The target is a MerR-family DNA-binding transcriptional regulator from Desulfovibrionaceae, or possibly one domain of it. The binder, an antibody Fv, meets it at a site made of several helices and the loops beside them.

Target sequence: MSRTYRIGQVARKLDVNTSVLRYWETEFPQIHPIRTRSGQRLYTEEHIKTLRMIQYLVYDEGLTIEGARKRLRERSQLQPIKEKIDAEQSAHVQTRALKLQIIDELLDMKRILEGKK

Starting antibody: VH: EVQLVESGGGLVQPGGSLRLSCAASGFTLSRYWMHWVRQAPGKGLEWVASIRSRYGFTYYADSVKGRFTISADTSKNTAYLQMNSLRAEDTAVYYCARALRGESPHGYNTLAYWGQGTLVTVSS VL: DIQMTQSPSSLSASVGDRVTITCRASQSIDDRLAWYQQKPGKAPKLLIYSAKYLGSGVPSRFSGSRSGTDFTLTISSLQPEDFATYYCQQFLSVSTPWTFGQGTKVEIK

In silico complex, binder last:
């Protein structure tokens, strides 16, 4: 079973506000988060990989939303982007993953303490 | 606090060279697009050059292509504008600016932070 | 290149007046337009981004709107600190040359 993430966790991973993630959902048809019964968004690792590509295309290459949509459809143009993102992530992933794991554990403990409310 | 401080302006003769610096504090320069925008005395704003230093992307206005080079030194958190073959029409106050990124769904690539500017005068 | 035609080039107004400045793009730029305020001897300050969103700390008397390729900056009740020059700027993408309007100087009547 694939791990899923809530919108706040994804926002921290991508270093963006949650409002950016909601906006991109409206603009990029590839992003369809799973919804809980309460309506909360759940993101898979595949969603996060796509969001990182969108982030790179829009923020770093400076493409328009339409230009980014076009680039996402063209597989041969994605490989150099994936290599740049993977190189950045390899340098930062172990440190960020440990920090995020600690934060997630603290948040889970907080939810347990508040969940009987 | 985000701050940008330009330096390196001055008086230079036509055909001369000058290097402007933009020292950044309060953020990591390599995470953002950085821009140079100039304003001739009594005139409007003109975009000059842009850099995304983490990935090596650079863009230039046609009026400066081949003469100006934008660069960055991430260890000093500083962007630069090397200006060669200067002309009288390059006389301006030069501002550096930082684009927004992920602070807002609609604000990315807008220029929320500006330095104070540095004056470049190209005159005989 | 995308040309930004800003009008008027200058205007005179009194404190309390409603002021409207327009900017027209030569082609579609979606909502990728920003408005800046500049006072003499100072750097520009971001007022409006993406056609209608207020920048940080910008008073609510400022507003922006879009109709197709026509963009409007409105000051609902002009204050003494609003006498300045205003610029629009398209930012469709960094790979497309950015352009500013020529500016609108708002002066005391």
């Amino acid at each position: 079973m694939s791990r899923t993430y809530r919108i706040g966790q994804v926002a921290r991973k991508l270093d963006v506000n949650t409002s950016v993630l909601r906006y991109w959902e409206t603009e990029f048809p590839q992003i369809h988060p799973i919804r809980t019964r309460s309506g909360q968004r759940l993101y898979t690792e595949e969603h996060i990989k796509t969001l990182r590509m969108i982030q790179y295309l829009v923020y770093d290459e400076g493409l328009t939303i339409e230009g980014a949509r076009k680039r996402l459809r063209e597989r041969s143009q994605l490989q150099p982007i994936k290599e740049k993102i993977d190189a950045e992530q390899s340098a930062h992933v172990q440190t960020r993953a440990l920090k995020l794991q600690i934060i997630d554990e603290l948040l889970d403990m907080k939810r347990i303490l508040e969940g009987k409310k | 606090e985000v701050q940008l401080v330009e330096s390196g302006g001055g008086l230079v003769q036509p055909g001369g060279s000058l290097r402007l610096s933009c020292a950044a504090s309060g953020f990591t320069l390599s995470r953002y697009w950085m821009h140079w925008v100039r304003q001739a005395p009594g005139k409007g704003l003109e975009w000059v050059a842009s850099i995304r230093s983490r990935y090596g992307f650079t863009y230039y206005a046609d009026s400066v292509k081949g003469r100006f080079t934008i660069s960055a030194d991430t260890s000093k958190n500083t962007a630069y504008l090397q200006m060669n073959s200067l002309r009288a029409e390059d006389t301006a106050v030069y501002y550096c600016a930082r684009a927004l990124r992920g602070e807002s769904p609609h604000g990315y690539n807008t220029l929320a932070y500006w330095g104070q500017g540095t004056l470049v005068t190209v005159s005989s | 290149d995308i040309q930004m035609t800003q009008s008027p080039s200058s205007l005179s107004a009194s404190v309390g007046d409603r002021v409207t400045i327009t900017c027209r793009a030569s082609q579609s730029i979606d909502d990728r337009l920003a408005w800046y305020q500049q006072k003499p001897g100072k750097a520009p300050k971001l007022l409006i981004y993406s056609a209608k969103y207020l920048g940080s700390g910008v008073p609510s008397r400022f507003s922006g709107s879009r109709s197709g390729t026509d963009f409007t900056l409105t000051i609902s009740s002009l204050q003494p600190e609003d006498f300045a020059t205003y610029y629009c700027q398209q930012f469709l993408s960094v790979s497309t040359p950015w352009t500013f309007g020529q500016g609108t100087k708002v002066e005391i009547k």

Residues are numbered sequentially along each chain, not by an antibody numbering scheme. All structures and changes in binding here are computed, and none is measured in the lab. Each round alters the incumbent, the best design so far, and is compared with it.

## Round 1: a hydroxyl in CDR-H2

What happens with phenylalanine in place of heavy-chain Tyr59, which has no stable contact with the target?

Computed binding goes down, and the variant cannot be placed reliably on the target. The contacts do not explain why losing this hydroxyl matters.

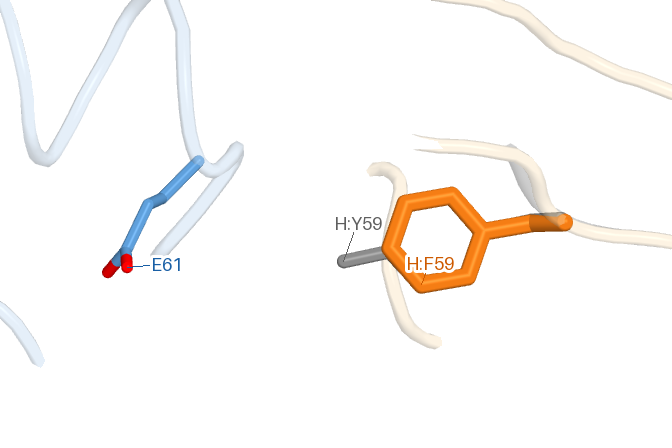
Phenylalanine (orange) in place of heavy-chain Tyr59 (gray), with target Glu61 (blue). The close-ups each come from a single predicted structure, whose polar contacts are dashed; the text counts only contacts that most of the models share.

## Round 2: three loops

What about phenylalanine in place of heavy-chain Tyr55, with arginines in place of heavy-chain Pro105 and light-chain Leu92? Tyr55 rests against target Tyr56, Asp60 and Lys84, Pro105 against target Ser19, Val20 and Tyr23, and Leu92 against target Thr64.

The variant is predicted to bind worse, and its position is uncertain. Long, charged arginines may suit these packing sites poorly, but no single replacement can be blamed.

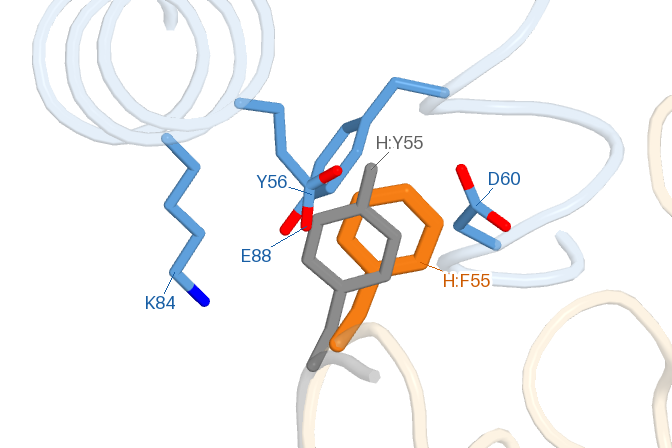
Phenylalanine in place of heavy-chain Tyr55, with target Tyr56, Asp60, Lys84 and Glu88.

## Round 3: a ring in CDR-L3

How does the antibody fare with proline in place of light-chain Val94, which lies against target Gly62?

Predicted binding is stronger, and this becomes the incumbent. Proline touches target Glu61 as well as Gly62, and its ring may hold the loop in a shape that fits there.

The heavy chain adjusts too. Its Arg101 switches its salt bridge from target Asp15 to Asp60, and its Ser104 gains a backbone hydrogen bond to target Tyr59. Heavy-chain Trp33 stops packing against target Asp60, and heavy-chain Glu103 loses its bond to target Asn17.

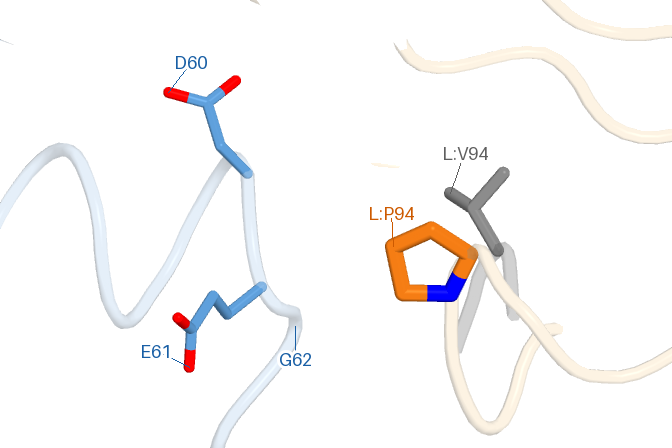
Proline in place of light-chain Val94, with target Asp60, Glu61 and Gly62.

## Round 4: a charge in CDR-H1

What comes of arginine in place of heavy-chain Ser30, a residue with no lasting target contact?

The replacement is predicted to be neutral, so the incumbent stays. Arginine finds no steady partner either, which probably accounts for the result.

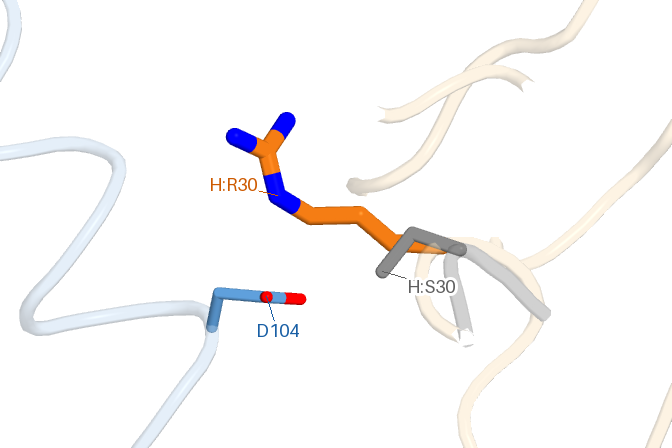
Arginine in place of heavy-chain Ser30, with target Asp104.

## Round 5: two small CDR-H3 residues

What follows from asparagine in place of heavy-chain Gly102 and lysine in place of heavy-chain Ser104? The glycine's backbone hydrogen-bonds to that of target Asn17, and the serine's backbone to target Tyr59.

The pair scores below the incumbent and yields no dependable model of the complex. A side chain at 102 may crowd the close backbone approach, though the lysine could also be responsible.

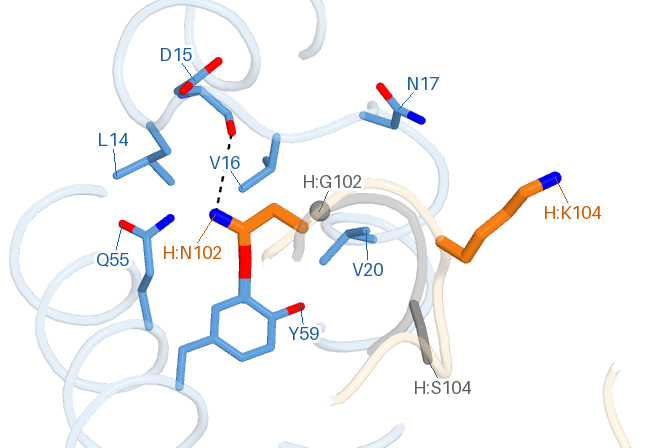
Asparagine and lysine in place of heavy-chain Gly102 and Ser104, with target residues including Asn17, Val20 and Tyr59.

## Round 6: side-chain length in CDR-L3

What is the effect of valine in place of light-chain Leu92, which now only grazes target Gly62?

Computed binding goes down sharply, leaving the placement in doubt. So faint a contact does not explain the drop. Leucine may help shape its loop in a way that the shorter, beta-branched valine cannot.

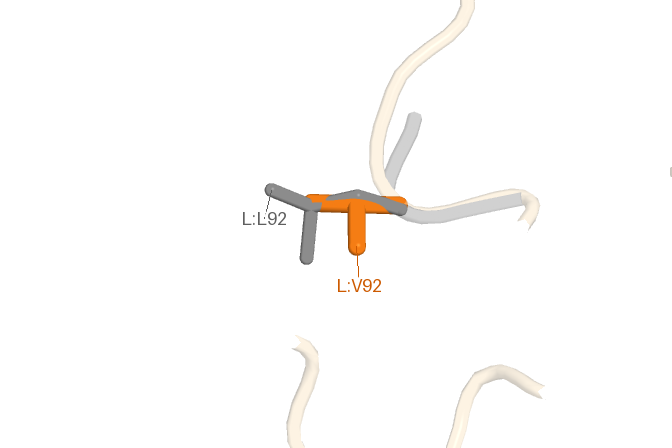
Valine in place of light-chain Leu92, with no target residue near enough to be drawn.

## Round 7: the CDR-H3 backbone

What happens with proline in place of heavy-chain Gly102, the backbone partner of target Asn17?

Predicted binding is much weaker, with no trustworthy fit. Proline lacks an amide hydrogen and restricts the backbone, so it may disrupt the pairing. Together with round 5, this suggests that the position needs glycine's small size or flexibility.

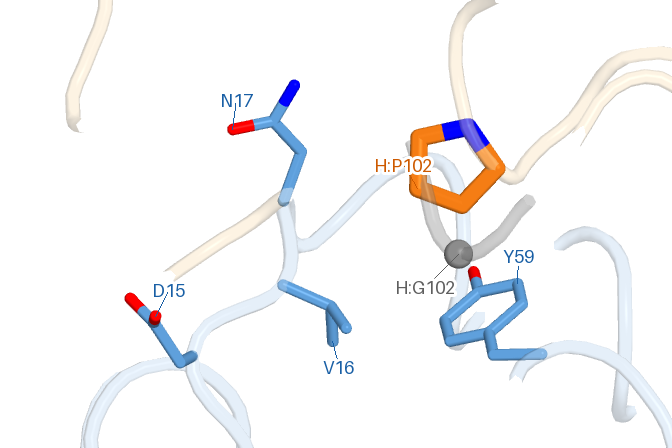
Proline in place of heavy-chain Gly102, with target Asp15, Val16, Asn17 and Tyr59.

## Round 8: a nonpolar patch

How about leucine in place of heavy-chain Pro105, which nestles against target Val20, Tyr23 and Trp24?

This is predicted to be strongly deleterious, and the antibody has no clear position. Leucine is also nonpolar, so the patch seems to need proline's compact shape or its hold on the loop. The arginine tried in round 2 offers neither.

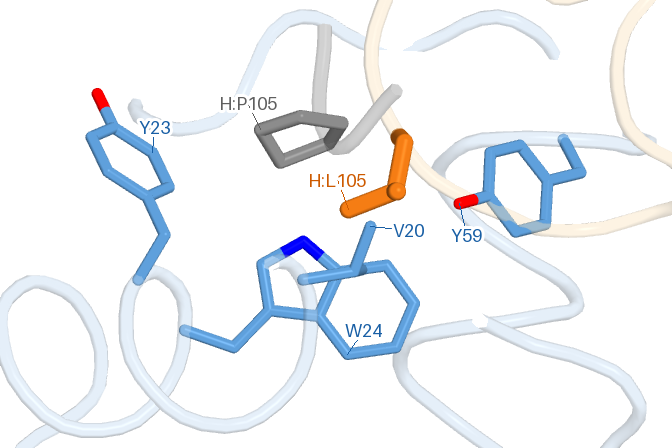
Leucine in place of heavy-chain Pro105, with target Val20, Tyr23, Trp24 and Tyr59.

## Round 9: CDR-H3 and CDR-L1

What results from arginine in place of heavy-chain Tyr108 and proline in place of light-chain Asp30? The tyrosine lies against target Tyr59 and Gly62, while the aspartate just brushes target Thr64.

The variant scores far below the incumbent and cannot be positioned with confidence. Losing the aromatic surface is a plausible cause, but proline may also distort the light-chain loop.

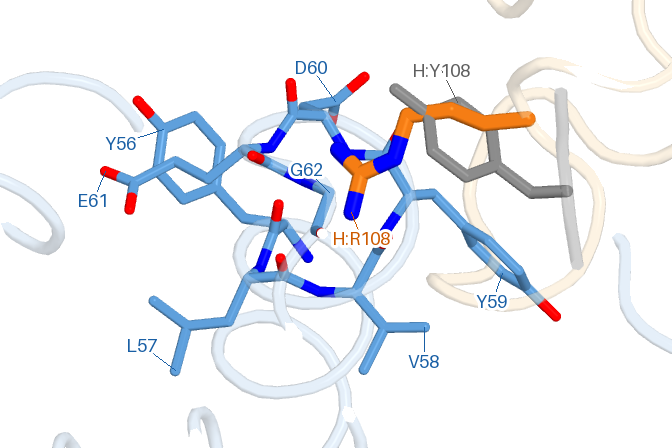
Arginine in place of heavy-chain Tyr108, with target residues including Val58, Tyr59 and Gly62.

## Round 10: CDR-H1 and CDR-H3

What about three heavy-chain replacements: arginine in place of Ser30, histidine in place of Tyr32 and glutamate in place of Ser104? Ser30 has no stable contact, Tyr32 hydrogen-bonds to target Asp15, and the backbone of Ser104 bonds to target Tyr59.

Computed binding goes up, and all three are carried forward. The new side chains touch little: Arg30 has no steady partner, His32 skims target Asp15, and Glu104 skims target Val20.

The antibody shifts, however. Heavy-chain Trp33 gains a hydrogen bond to target Asp60. Heavy-chain Arg101 gives up its bonds to target Tyr59 and Asp60 for a salt bridge and a hydrogen bond with target Asp15. This repositioning may explain the gain. Arg30 alone is neutral in round 4, but the credit here cannot be divided.

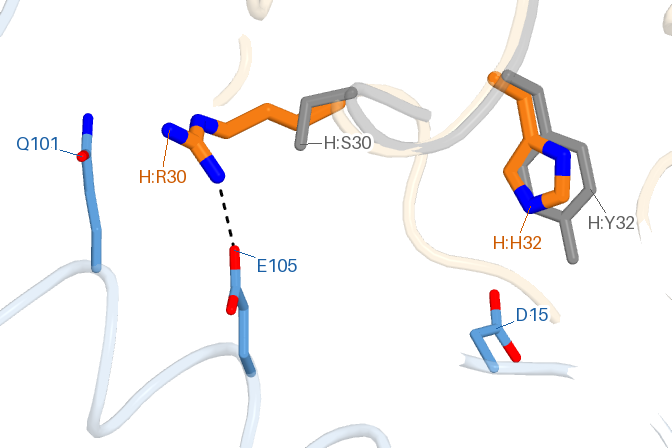
Arginine and histidine in place of heavy-chain Ser30 and Tyr32, with target Asp15, Gln101 and Glu105.

## Round 11: one base for another

What does lysine do in place of heavy-chain Arg31, which packs against target Asp15 and forms a salt bridge with it?

Predicted binding is about the same, and the incumbent keeps its arginine. Lysine makes only marginal contact with target Asp15, so a nearby positive charge may suffice without the salt bridge itself.

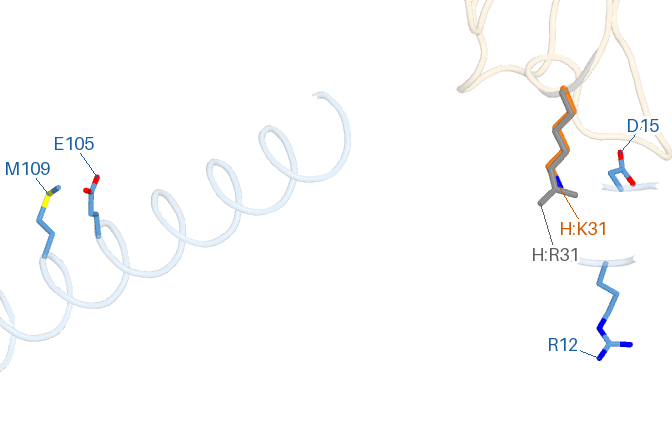
Lysine in place of heavy-chain Arg31, with target Arg12, Asp15, Glu105 and Met109.

## Round 12: two salt bridges

What happens with asparagine in place of heavy-chain Arg52 and proline in place of heavy-chain Arg101? Arg52 forms a salt bridge with target Asp60. Arg101 forms one with target Asp15, bonds to its backbone and leans on target Tyr59.

The variant is predicted to bind far worse, and no reliable arrangement emerges. Two partners for the target's acids disappear at once, and proline may also bend CDR-H3 out of shape.

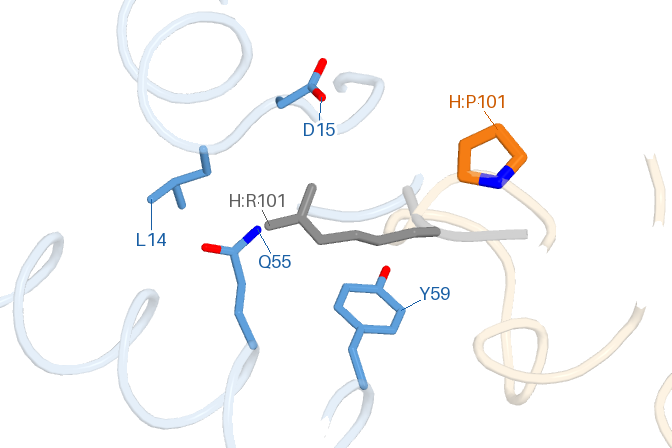
Proline in place of heavy-chain Arg101, with target Leu14, Asp15, Gln55 and Tyr59.

## Round 13: an aromatic in CDR-H1

How does the antibody respond to tyrosine in place of heavy-chain Arg31, the salt-bridge partner of target Asp15?

Computed binding goes down steeply. Tyrosine makes no lasting contact, and hydrogen bonds are lost from heavy-chain Trp33 to target Asp60 and from heavy-chain Asn109 to the backbone of target Tyr59. Since lysine is tolerated, the missing positive charge is the likely cause, though the ring's bulk may contribute.

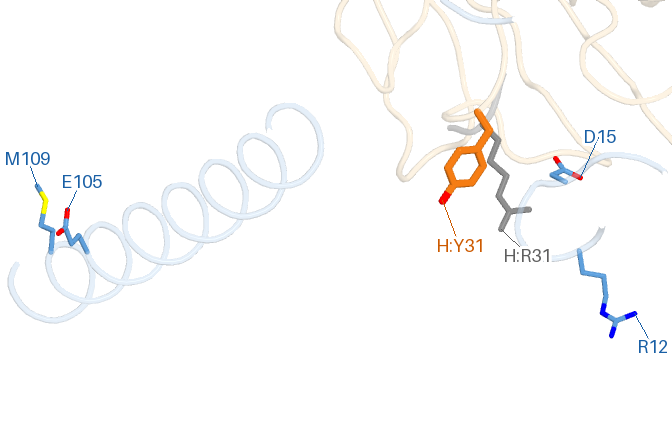
Tyrosine in place of heavy-chain Arg31, with target Arg12, Asp15, Glu105 and Met109.

## Round 14: two CDR-H2 positions

What comes of asparagine in place of heavy-chain Arg52 and arginine in place of heavy-chain Phe57? Arg52 pairs with target Asp60, while Phe57 lightly touches target Tyr56, Asp60 and Lys84.

The pair is predicted to be beneficial and joins the incumbent. Asn52 hydrogen-bonds to target Asp60. Arg57 packs against target Tyr56 and hydrogen-bonds both to it and to the backbone of target Asp60.

These polar contacts apparently outweigh the like charge of nearby target Lys84 and the loss of the same heavy-chain Trp33 and Asn109 bonds as in round 13. Asn52 also appears in round 12, so that drop may stem from Pro101, or Asn52 may need Arg57 beside it.

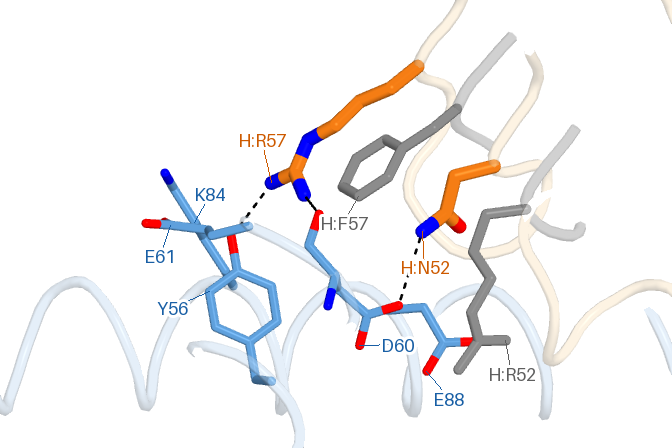
Asparagine and arginine in place of heavy-chain Arg52 and Phe57, with target residues including Tyr56, Asp60 and Lys84.

## Round 15: three heavy-chain positions

What is the effect of valine in place of Met34, serine in place of Arg101 and asparagine in place of Thr110, all in the heavy chain? Only Arg101 has a steady contact, against target Tyr59.

Predicted binding is far weaker, and the placement is unresolved. As in round 12, losing Arg101 is a likely contributor, but the other replacements could disturb the support of the loops.

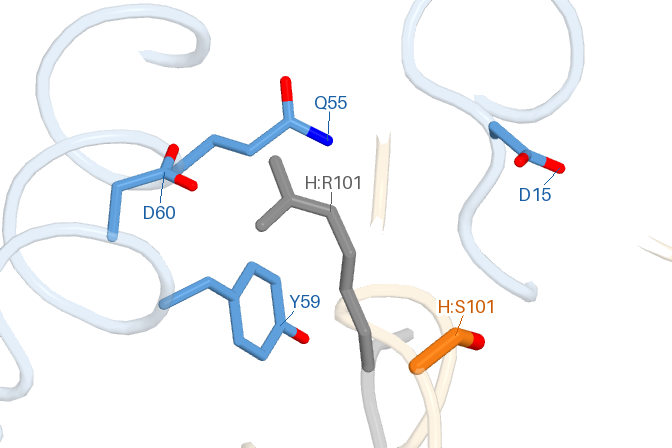
Serine in place of heavy-chain Arg101, with target Asp15, Gln55, Tyr59 and Asp60.

## The overall best

The best design is the one from round 14, which carries heavy-chain Arg30, His32, Asn52, Arg57 and Glu104 and light-chain Pro94. It is predicted to bind far better than the starting antibody, with moderate confidence in the modelled interface. In this complex, heavy-chain Arg30 does form a salt bridge with target Glu88.

Its sequences: VH: EVQLVESGGGLVQPGGSLRLSCAASGFTLRRHWMHWVRQAPGKGLEWVASINSRYGRTYYADSVKGRFTISADTSKNTAYLQMNSLRAEDTAVYYCARALRGEEPHGYNTLAYWGQGTLVTVSS VL: DIQMTQSPSSLSASVGDRVTITCRASQSIDDRLAWYQQKPGKAPKLLIYSAKYLGSGVPSRFSGSRSGTDFTLTISSLQPEDFATYYCQQFLSPSTPWTFGQGTKVEIK

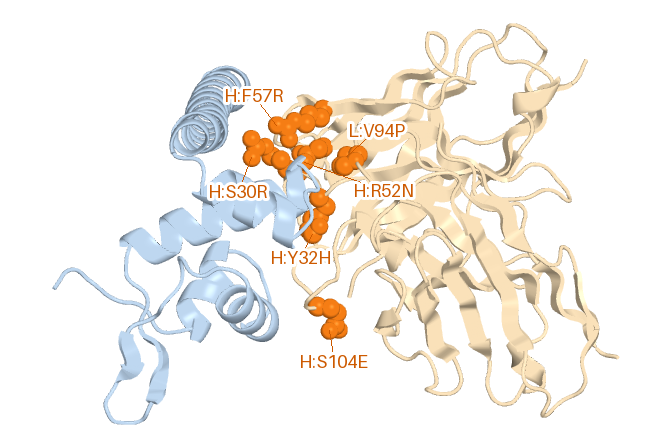
The whole complex, with the target in pale blue, the antibody in pale orange and the changed side chains as orange spheres.

## What this target wants

The predictions favor positive charge facing the target's exposed acids: arginine or lysine at heavy-chain 31 near target Asp15, and heavy-chain Arg30 and Arg54 near target Glu88. Around target Tyr56 and Asp60, they favor the hydrogen-bonding pair of heavy-chain Asn52 and Arg57, alongside heavy-chain Tyr55.

Elsewhere, shape seems to matter most. The modelled interface rests on heavy-chain Gly102 against the backbone of target Asn17, heavy-chain Pro105 and His106 on target Tyr23, and light-chain Pro94 against target Glu61 and Gly62. Heavy-chain Trp33, Arg101 and Tyr108 surround target Tyr59, although the last two are only ever replaced in combination with other changes.

The predictions argue against tyrosine at heavy-chain 31, proline at heavy-chain 102 and leucine at heavy-chain 105. They also favor keeping heavy-chain Tyr59 and light-chain Leu92, where even conservative replacements weaken computed binding despite little direct contact with the target.